The target is the ferritin-like metal-binding protein YciE from Oceanospirillaceae.

Target sequence: MSYRTVGDILEFSEGLHRHASALYEQLRDDTQRERVDMMLKLLADHEQRLATALERYRDGNKAAILNEWHQFEAADVADIVMDAKELHMDISVTELVQLALKVDDYLISAYQQLAAEASSAEVRALFEDLANLEQAEKISAVRAALSVDDW

Starting nanobody, numbered sequentially along the chain: QVQLVESGGGLVQAGGSLRLSCAVSGRTFNIKFFGWFRQAPGKEREFVAGIEWKDGTTYVADSAKGRFTISRDNAKNSVYLQMDSLKPEDTALYYCAASYLPYFPGMTIESLFYYWGQGTQVTVSS

Folding the sequences together gives this model.
């Protein structure tokens, strides 16, 4: 049973997005396939926008909210974190989207659970906002992938 | 971009000591956790010790507890691994690694570390 403050959870979530963004940018250096490169850029930018939003939530909230303790388990994060060895040069646009969605789906589920268990209305609203933001960015990433595939 | 360069490896007799250094350069403000991993011939890379950059809290694997100490020097942007009471089974290539993720109980798996050094060899003779 593990407890983290709201601030720690936001820091963790930001780190996941920054890790993903870095991996996508790294693979761009290795690939010469234009459609894969375009998708990697879109995914890296997607992850960076989410990381920046989480940083703003951390910076913009009161210490009292950020210091509230909640049950949060991160033991399964290794299952969703992308390993560089899985990002091979032959990877398809479809495979890249599927890997990116694993991180988004993990966080959406975590935020929804944290919102349902929140100790205050302010914390509930924060995690509901984050779940909605992740869902909106997920939809945007899927739409971008469909556009790249039509090329 | 973060670069990690290990140094301090070498040949040492069992019972001896070595101090490994990891020089950290580049954009480090988003790095939350640094770790030392090792890989013996024919084995998987394994976590040895780690340190939270913000507050200096340390974590040491059971196989190294009481013998190895991880520390940092913020002024020199460096992470150190002091290895005492060395045993032949400590022989391995030692890697410094860095992560965007803060510590949590699963923070011992190599895929959670984005940046890696080239490694420094430690050889402990009988």
């Amino acid at each position: 049973m593990s407890y983290r403050t709201v601030g720690d959870i936001l820091e963790f979530s930001e780190g996941l997005h920054r890790h993903a963004s870095a991996l996508y940018e790294q693979l761009r250096d290795d690939t010469q396939r234009e459609r894969v490169d375009m998708m990697l850029k879109l995914l890296a930018d997607h992850e960076q926008r989410l990381a920046t939003a989480l940083e703003r939530y951390r910076d913009g909230n009161k210490a009292a909210i950020l210091n509230e303790w909640h049950q949060f388990e991160a033991a399964d994060v290794a299952d969703i974190v992308m390993d560089a060895k899985e990002l091979h040069m032959d990877i398809s646009v479809t495979e890249l989207v599927q890997l990116a969605l694993k991180v988004d789906d993990y966080l959406i589920s975590a935020y929804q659970q944290l919102a349902a268990e929140a100790s205050s209305a302010e914390v509930r609203a924060l995690f509901e906002d984050l779940a909605n933001l992740e869902q909106a960015e997920k939809i945007s990433a899927v739409r971008a992938a469909l556009s790249v595939d039509d090329w | 971009q973060v670069q990690l360069v290990e140094s301090g490896g070498g040949l040492v007799q069992a019972g001896g000591s070595l101090r490994l250094s990891c020089a950290v350069s580049g954009r480090t403000f988003n790095i939350k956790f640094f770790g030392w991993f090792r890989q013996a011939p024919g084995k998987e890379r394994e976590f040895v010790a780690g340190i939270e950059w913000k507050d200096g809290t340390t974590y040491v694997a059971d196989s190294a507890k009481g013998r190895f100490t991880i520390s940092r020097d913020n002024a020199k942007n460096s992470v150190y691994l002091q290895m005492d009471s060395l045993k032949p089974e400590d022989t391995a290539l030692y890697y410094c690694a860095a992560s965007y993720l803060p510590y949590f109980p699963g923070m011992t798996i190599e895929s959670l570390f984005y940046y890696w050094g080239q490694g420094t060899q430690v050889t402990v003779s009988s």

All structures and binding outcomes here are computed predictions, and none has been tested by experiment.

The first candidate carries F104W in CDR3 and is predicted to associate with the target about as readily as the starting nanobody. Phe104 lies against the target's Phe12, Ala74 and Val77. The larger tryptophan keeps Phe12 and Ala74, gives up Val77 and reaches Arg4 and Phe72. The site seems to have room for a bigger ring without rewarding it, and the starting sequence remains the working design.

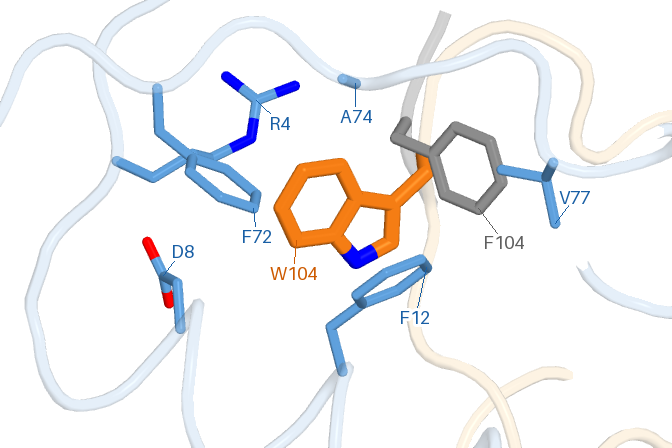
F104W beside target Arg4, Phe12, Phe72, Ala74 and Val77, with the old side chain in gray, the new one in orange and target residues in blue. Here and below, any dashes link polar atoms that lie close in one sampled model; only those that persist from model to model count as bonds in the text.

After I109L, also in CDR3, the binder is expected to show much the same affinity as the working design. Isoleucine and leucine both only graze the target's Ala78, so moving the branch point of this peripheral side chain probably has little to act on. Ile109 stays.

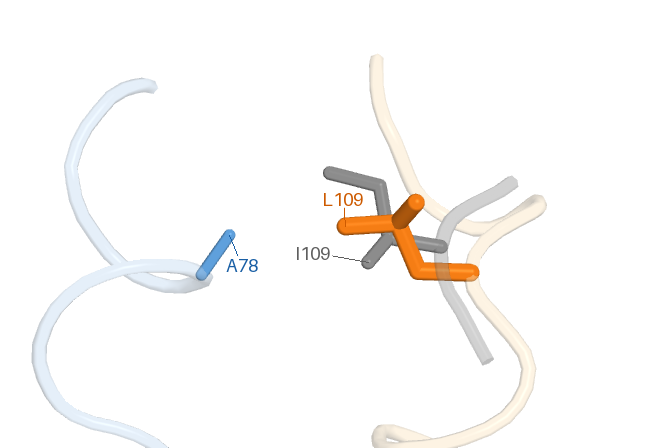
I109L next to target Ala78.

The model estimates that the CDR3 pair P102H and L112N greatly diminishes binding. In the working design, Pro102 rests on the target's Glu11 and Phe12, and Leu112 on its Val77 and Val81. The candidate has no reliable docked position, so its new contacts cannot be read. Losing proline's backbone constraint could be costly, as could placing a polar amide against valines, but the effects cannot be separated. Both mutations are dropped.

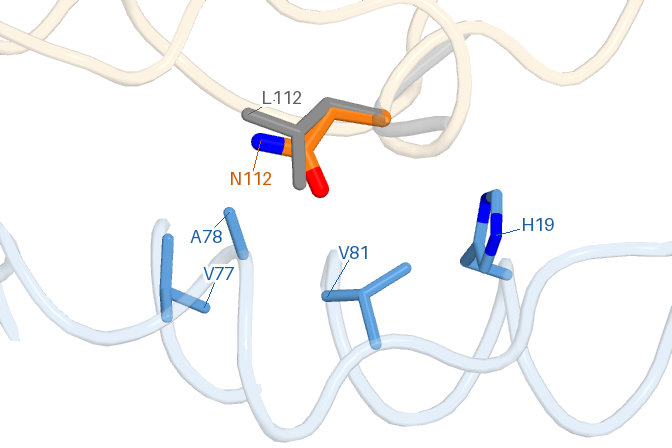
L112N near target His19, Val77, Ala78 and Val81, with the variant overlaid on the earlier design's pose.

Here is what Y100H, in CDR3, does to this binder: it sharply lowers predicted affinity. Histidine offers a smaller, more polar ring than tyrosine, yet it meets the same target residues, Gly15, Arg18 and His19. The contacts do not explain the loss. The working design keeps Tyr100.

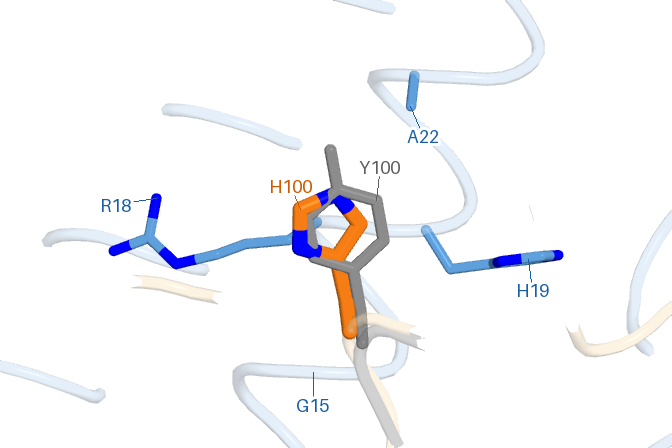
Y100H with target Gly15, Arg18, His19 and Ala22.

The candidate with P105D and Y114R, both in CDR3, should bind the target more avidly than the working design. Tyr114 lies along the target's His19, Ala22, Leu23 and Gln26, hydrogen bonding to Gln26 and to the backbone of Ala22. Arginine still covers His19, Ala22 and Leu23 and bonds to Gln26, but loses the bond to Ala22. Binder position 105 stays marginal, with proline brushing the target's Arg4 and aspartate brushing its Ala75. These contacts offer no clear reason for the gain, and neither mutation can be credited alone. Both enter the working design.

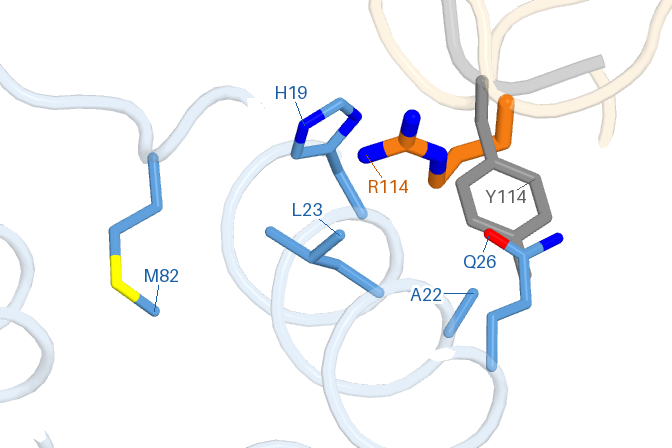
Y114R with target His19, Ala22, Leu23, Gln26 and Met82.

For N30L in CDR1 together with P102K in CDR3, the predicted outcome is a large loss of affinity. Before the change, Asn30 touches the target's Arg18 and Pro102 sits on its Phe12. Afterward, the model cannot place the nanobody with any confidence. This second failure involving Pro102 suggests that its compact, rigid ring matters, although the leucine may share the blame. Neither mutation is kept.

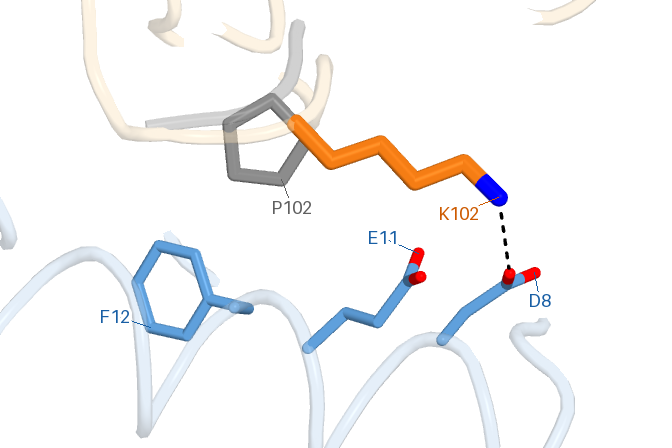
P102K near target Asp8, Glu11 and Phe12.

With R114V, the nanobody is predicted to associate more readily than the working design. Valine gives up arginine's contact with the target's His19 but stays on Ala22 and Leu23, and the hydrogen bond to Gln26 now comes from the binder's backbone. A short hydrophobic side chain plausibly suits this nonpolar patch of helix better than a long, charged one. Elsewhere in the binder, Lys32 replaces Lys54 as the salt-bridge partner of the target's Glu11, and Tyr100 loses contact with His19, so the benefit may not be purely local. Val114 is carried forward.

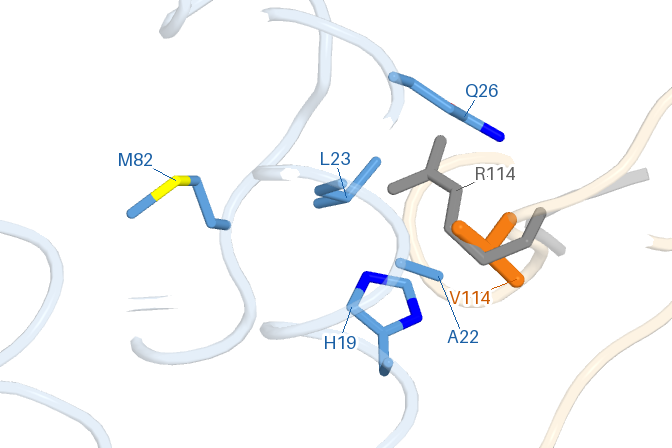
R114V with target His19, Ala22, Leu23, Gln26 and Met82.

After F104Y, the binder is expected to match the working design in affinity. Tyrosine meets the target's Phe12, Ala74 and Val77 just as phenylalanine does, and its added hydroxyl shows no new hydrogen bond to the target. Phe104 is retained.

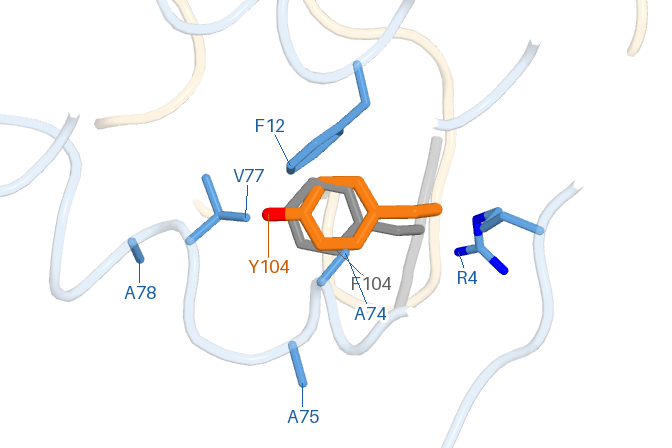
F104Y among target Arg4, Phe12, Ala74, Ala75, Val77 and Ala78.

The model estimates that Y100K combined with S111R, both in CDR3, weakens binding severely. The nanobody docks in a different pose. Where Tyr100 lies on the target's Gly15 and Arg18, lysine moves to its Gln26 and forms a salt bridge with its Asp30. Ser111 simply touches the target's Asp83, whereas arginine pairs with Asp76, Asp79 and Asp83, leans on Ala78 and makes a main-chain hydrogen bond with Ala84. The new charges may draw the loop toward acidic residues at the expense of its original fit, a reminder that added salt bridges need not improve an interface. The candidate is set aside.

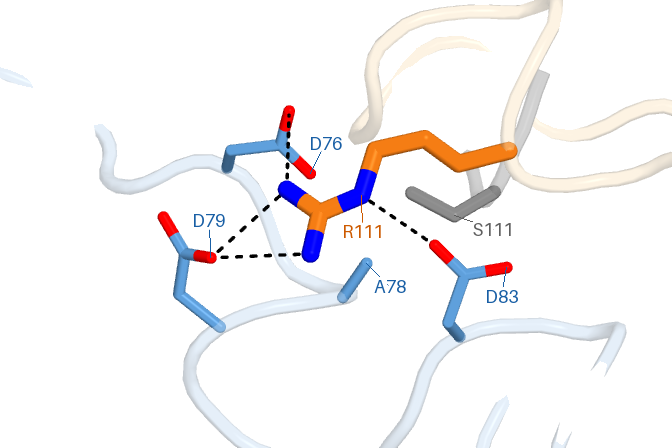
S111R with target Asp76, Ala78, Asp79 and Asp83.

Here is what Y100T and V114G do together: they lower predicted affinity. Threonine keeps tyrosine's contacts with the target's Gly15 and Arg18 and adds hydrogen bonding to the backbone of Gly15 and His19. Glycine preserves the backbone bond to the target's Gln26 but has no side chain to cover Ala22 and Leu23, though the binder's Tyr115 now reaches Ala22. Lost nonpolar packing may outweigh the new bonds, but either mutation could be responsible. The working design is unchanged.

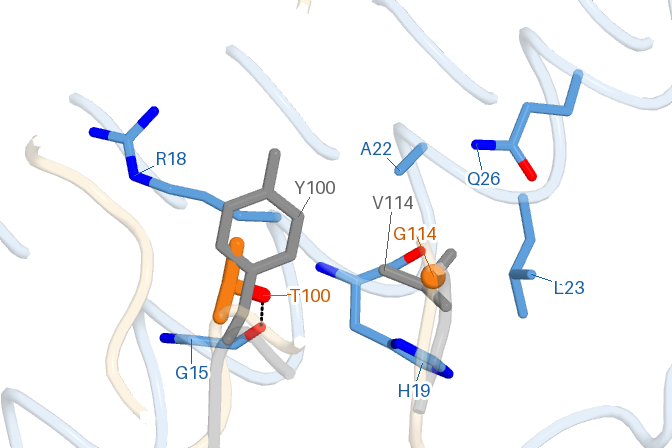
Y100T and V114G along target Gly15, Arg18, His19, Ala22, Leu23 and Gln26.

The N30D mutant should bind about as well as the working design. Aspartate adds a salt bridge to asparagine's existing contact with the target's Arg18, but it also brings a negative charge close to the target's Glu14. Meanwhile, the binder's Lys32 loses its salt bridge with Glu11. The electrostatic gains and losses appear to cancel, and Asn30 stays.

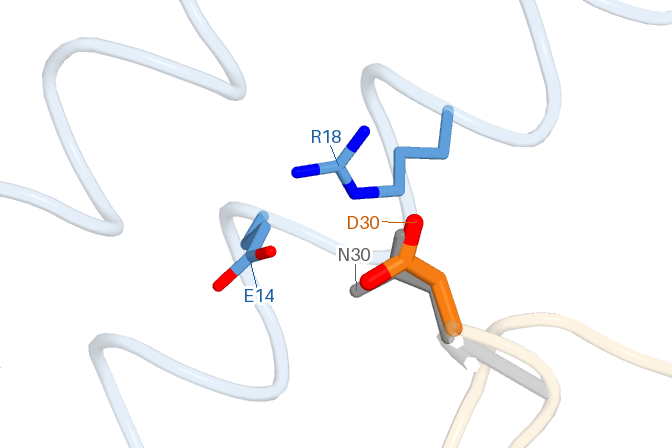
N30D with target Glu14 and Arg18.

For the CDR3 pair L101M and L112V, the predicted outcome is essentially no change in affinity. Methionine keeps Leu101's contacts with the target's Gly15 and Leu16 while exchanging Phe12 for Val81. Leu112 rests against Val81, but the shorter valine only skims that residue and the target's His19. The binder's Pro102 also regains contact with Glu11. This region seems to tolerate some redistribution of hydrophobic bulk, and both leucines remain.

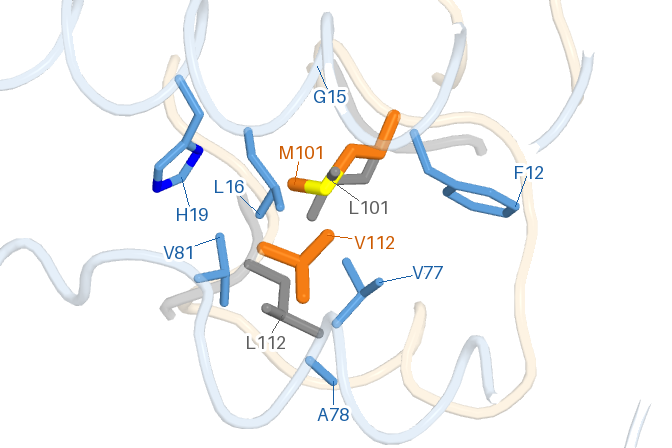
L101M and L112V among target Phe12, Gly15, Leu16, His19, Val77, Ala78 and Val81.

With F104E, the nanobody is predicted to associate about as readily as the working design. Glutamate loses the ring's contacts with the target's Phe12 and Ala74, keeps Val77 and forms a salt bridge with Arg4. The binder's Leu101 additionally reaches the target's Val81. These gains may offset the lost packing, and an aromatic ring appears to be optional here. The mutation is not adopted.

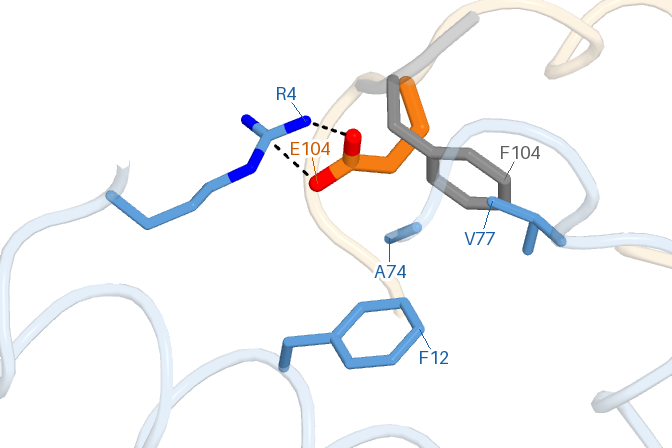
F104E with target Arg4, Phe12, Ala74 and Val77.

After Y100H and S111K together, the binder is expected to gain affinity over the working design. Histidine lies on the target's Gly15 and Arg18, as tyrosine does. Lysine keeps serine's contact with the target's Asp83, extends across Val81 and hydrogen bonds to the backbone of Ala78, a role suited to a long aliphatic chain ending in an amine. The new contacts make lysine a tempting explanation, but it is never tested alone. Y100H by itself is strongly unfavorable in the starting sequence, so its effect may depend on Lys111 or on the intervening changes at binder positions 105 and 114. Both mutations join the working design.

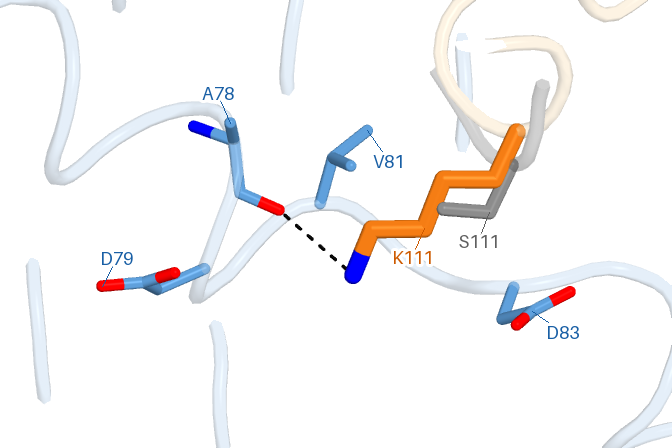
S111K with target Ala78, Asp79, Val81 and Asp83.

The model estimates that V114N leaves binding about the same. In the current working design, valine touches the target's His19, Ala22 and Leu23. Asparagine loses Leu23 but adds a hydrogen bond to the backbone of His19, and the binder's main-chain bond to Gln26 persists. The backbone of the binder's Lys111 also gains a bond to His19. A small polar residue can apparently make up for lost packing with hydrogen bonds. Val114 stays.

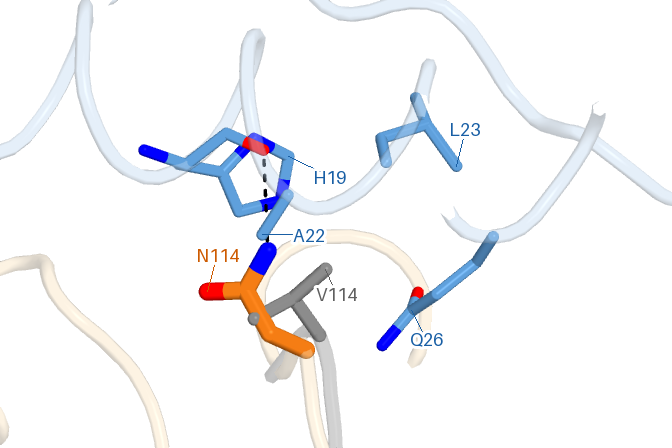
V114N with target His19, Ala22, Leu23 and Gln26.

Here is what P102W and F113S, both in CDR3, do to the binder: they cut predicted affinity drastically. Pro102 sits on the target's Phe12, while Phe113 has only glancing contact with its His19. With both replaced, no dependable pose emerges. Suspicion again falls on losing the proline, although Phe113 could be supporting the loop from within. The pair is discarded.

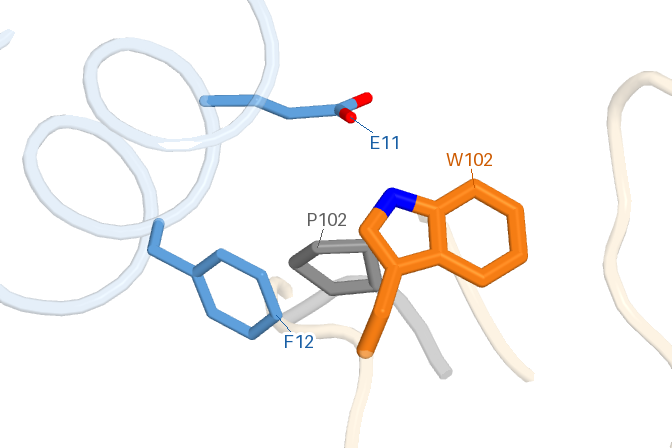
P102W near target Glu11 and Phe12, with the variant superimposed on the earlier design's pose.

The candidate with F113Y and Y115I, at the end of CDR3, should bind much as the working design does. Tyrosine at 113 is as loosely engaged with the target's His19 as phenylalanine. Isoleucine at 115 gives up tyrosine's contact with the target's Ala22 and finds no lasting replacement, while the binder's Ile109 settles against Ala78. The changes look peripheral, and neither is kept.

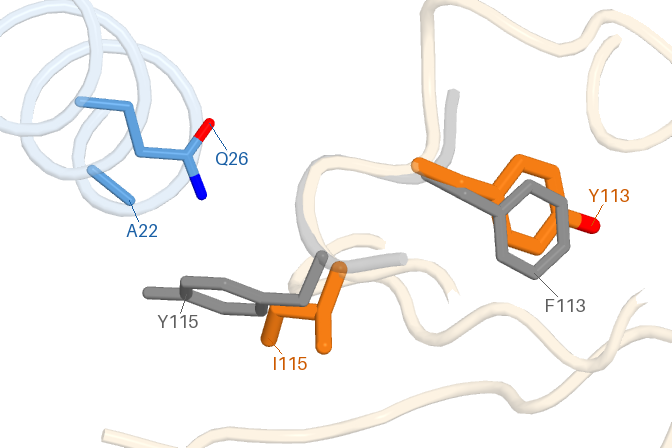
F113Y and Y115I near target Ala22 and Gln26.

The best design overall carries Y100H, P105D, S111K and Y114V. It is predicted to bind far better than the starting nanobody, with a confidently modelled interface.

Its sequence is: QVQLVESGGGLVQAGGSLRLSCAVSGRTFNIKFFGWFRQAPGKEREFVAGIEWKDGTTYVADSAKGRFTISRDNAKNSVYLQMDSLKPEDTALYYCAASHLPYFDGMTIEKLFVYWGQGTQVTVSS

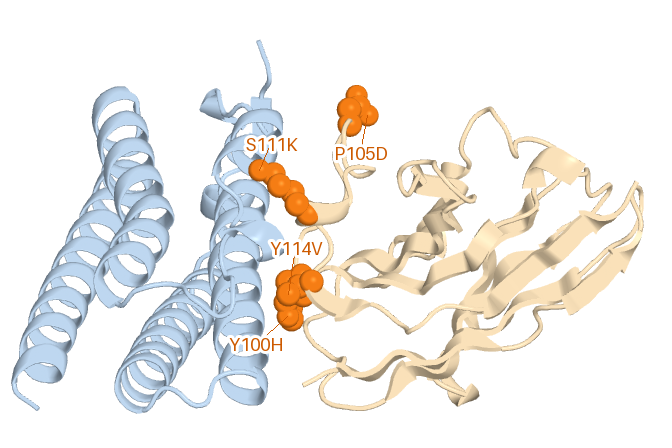
The whole final complex, with the target in pale blue, the binder in pale orange and side chains that differ from the start as orange spheres.

The predictions favor a binder whose CDR3 covers both the target helix running from Glu11 to Gln26 and the stretch from Ala74 to Lys85. Hydrophobic residues carry the center, with the binder's Leu101 on the target's Phe12, Gly15 and Leu16, Pro102 on Phe12, and Leu112 on Ala78 and Val81. Methionine at 101 and valine at 112 are tolerated together. Pro102 is safest left alone, since every replacement loses a reliable pose, though always alongside another mutation.

At binder position 114, the predictions favor a compact side chain, valine or asparagine, beside the target's His19 and Ala22, with the backbone bonded to Gln26. Lys111, reaching the target's Ala78, Val81 and Asp83, is supported only in combination with His100 on Gly15 and Arg18. Asp105 is likewise never assessed alone. Salt bridges from the binder's Lys32 to Glu11 and from its Glu110 to Lys85 complete the modelled interface.

Binder position 104 accepts several aromatics or glutamate without predicted benefit, and the substitutions tried singly at 30 and 109 are similarly neutral. The predictions argue against changing position 100 without checking its context, against the threonine and glycine pairing at 100 and 114, and against accepting extra salt bridges when they come with a displaced pose.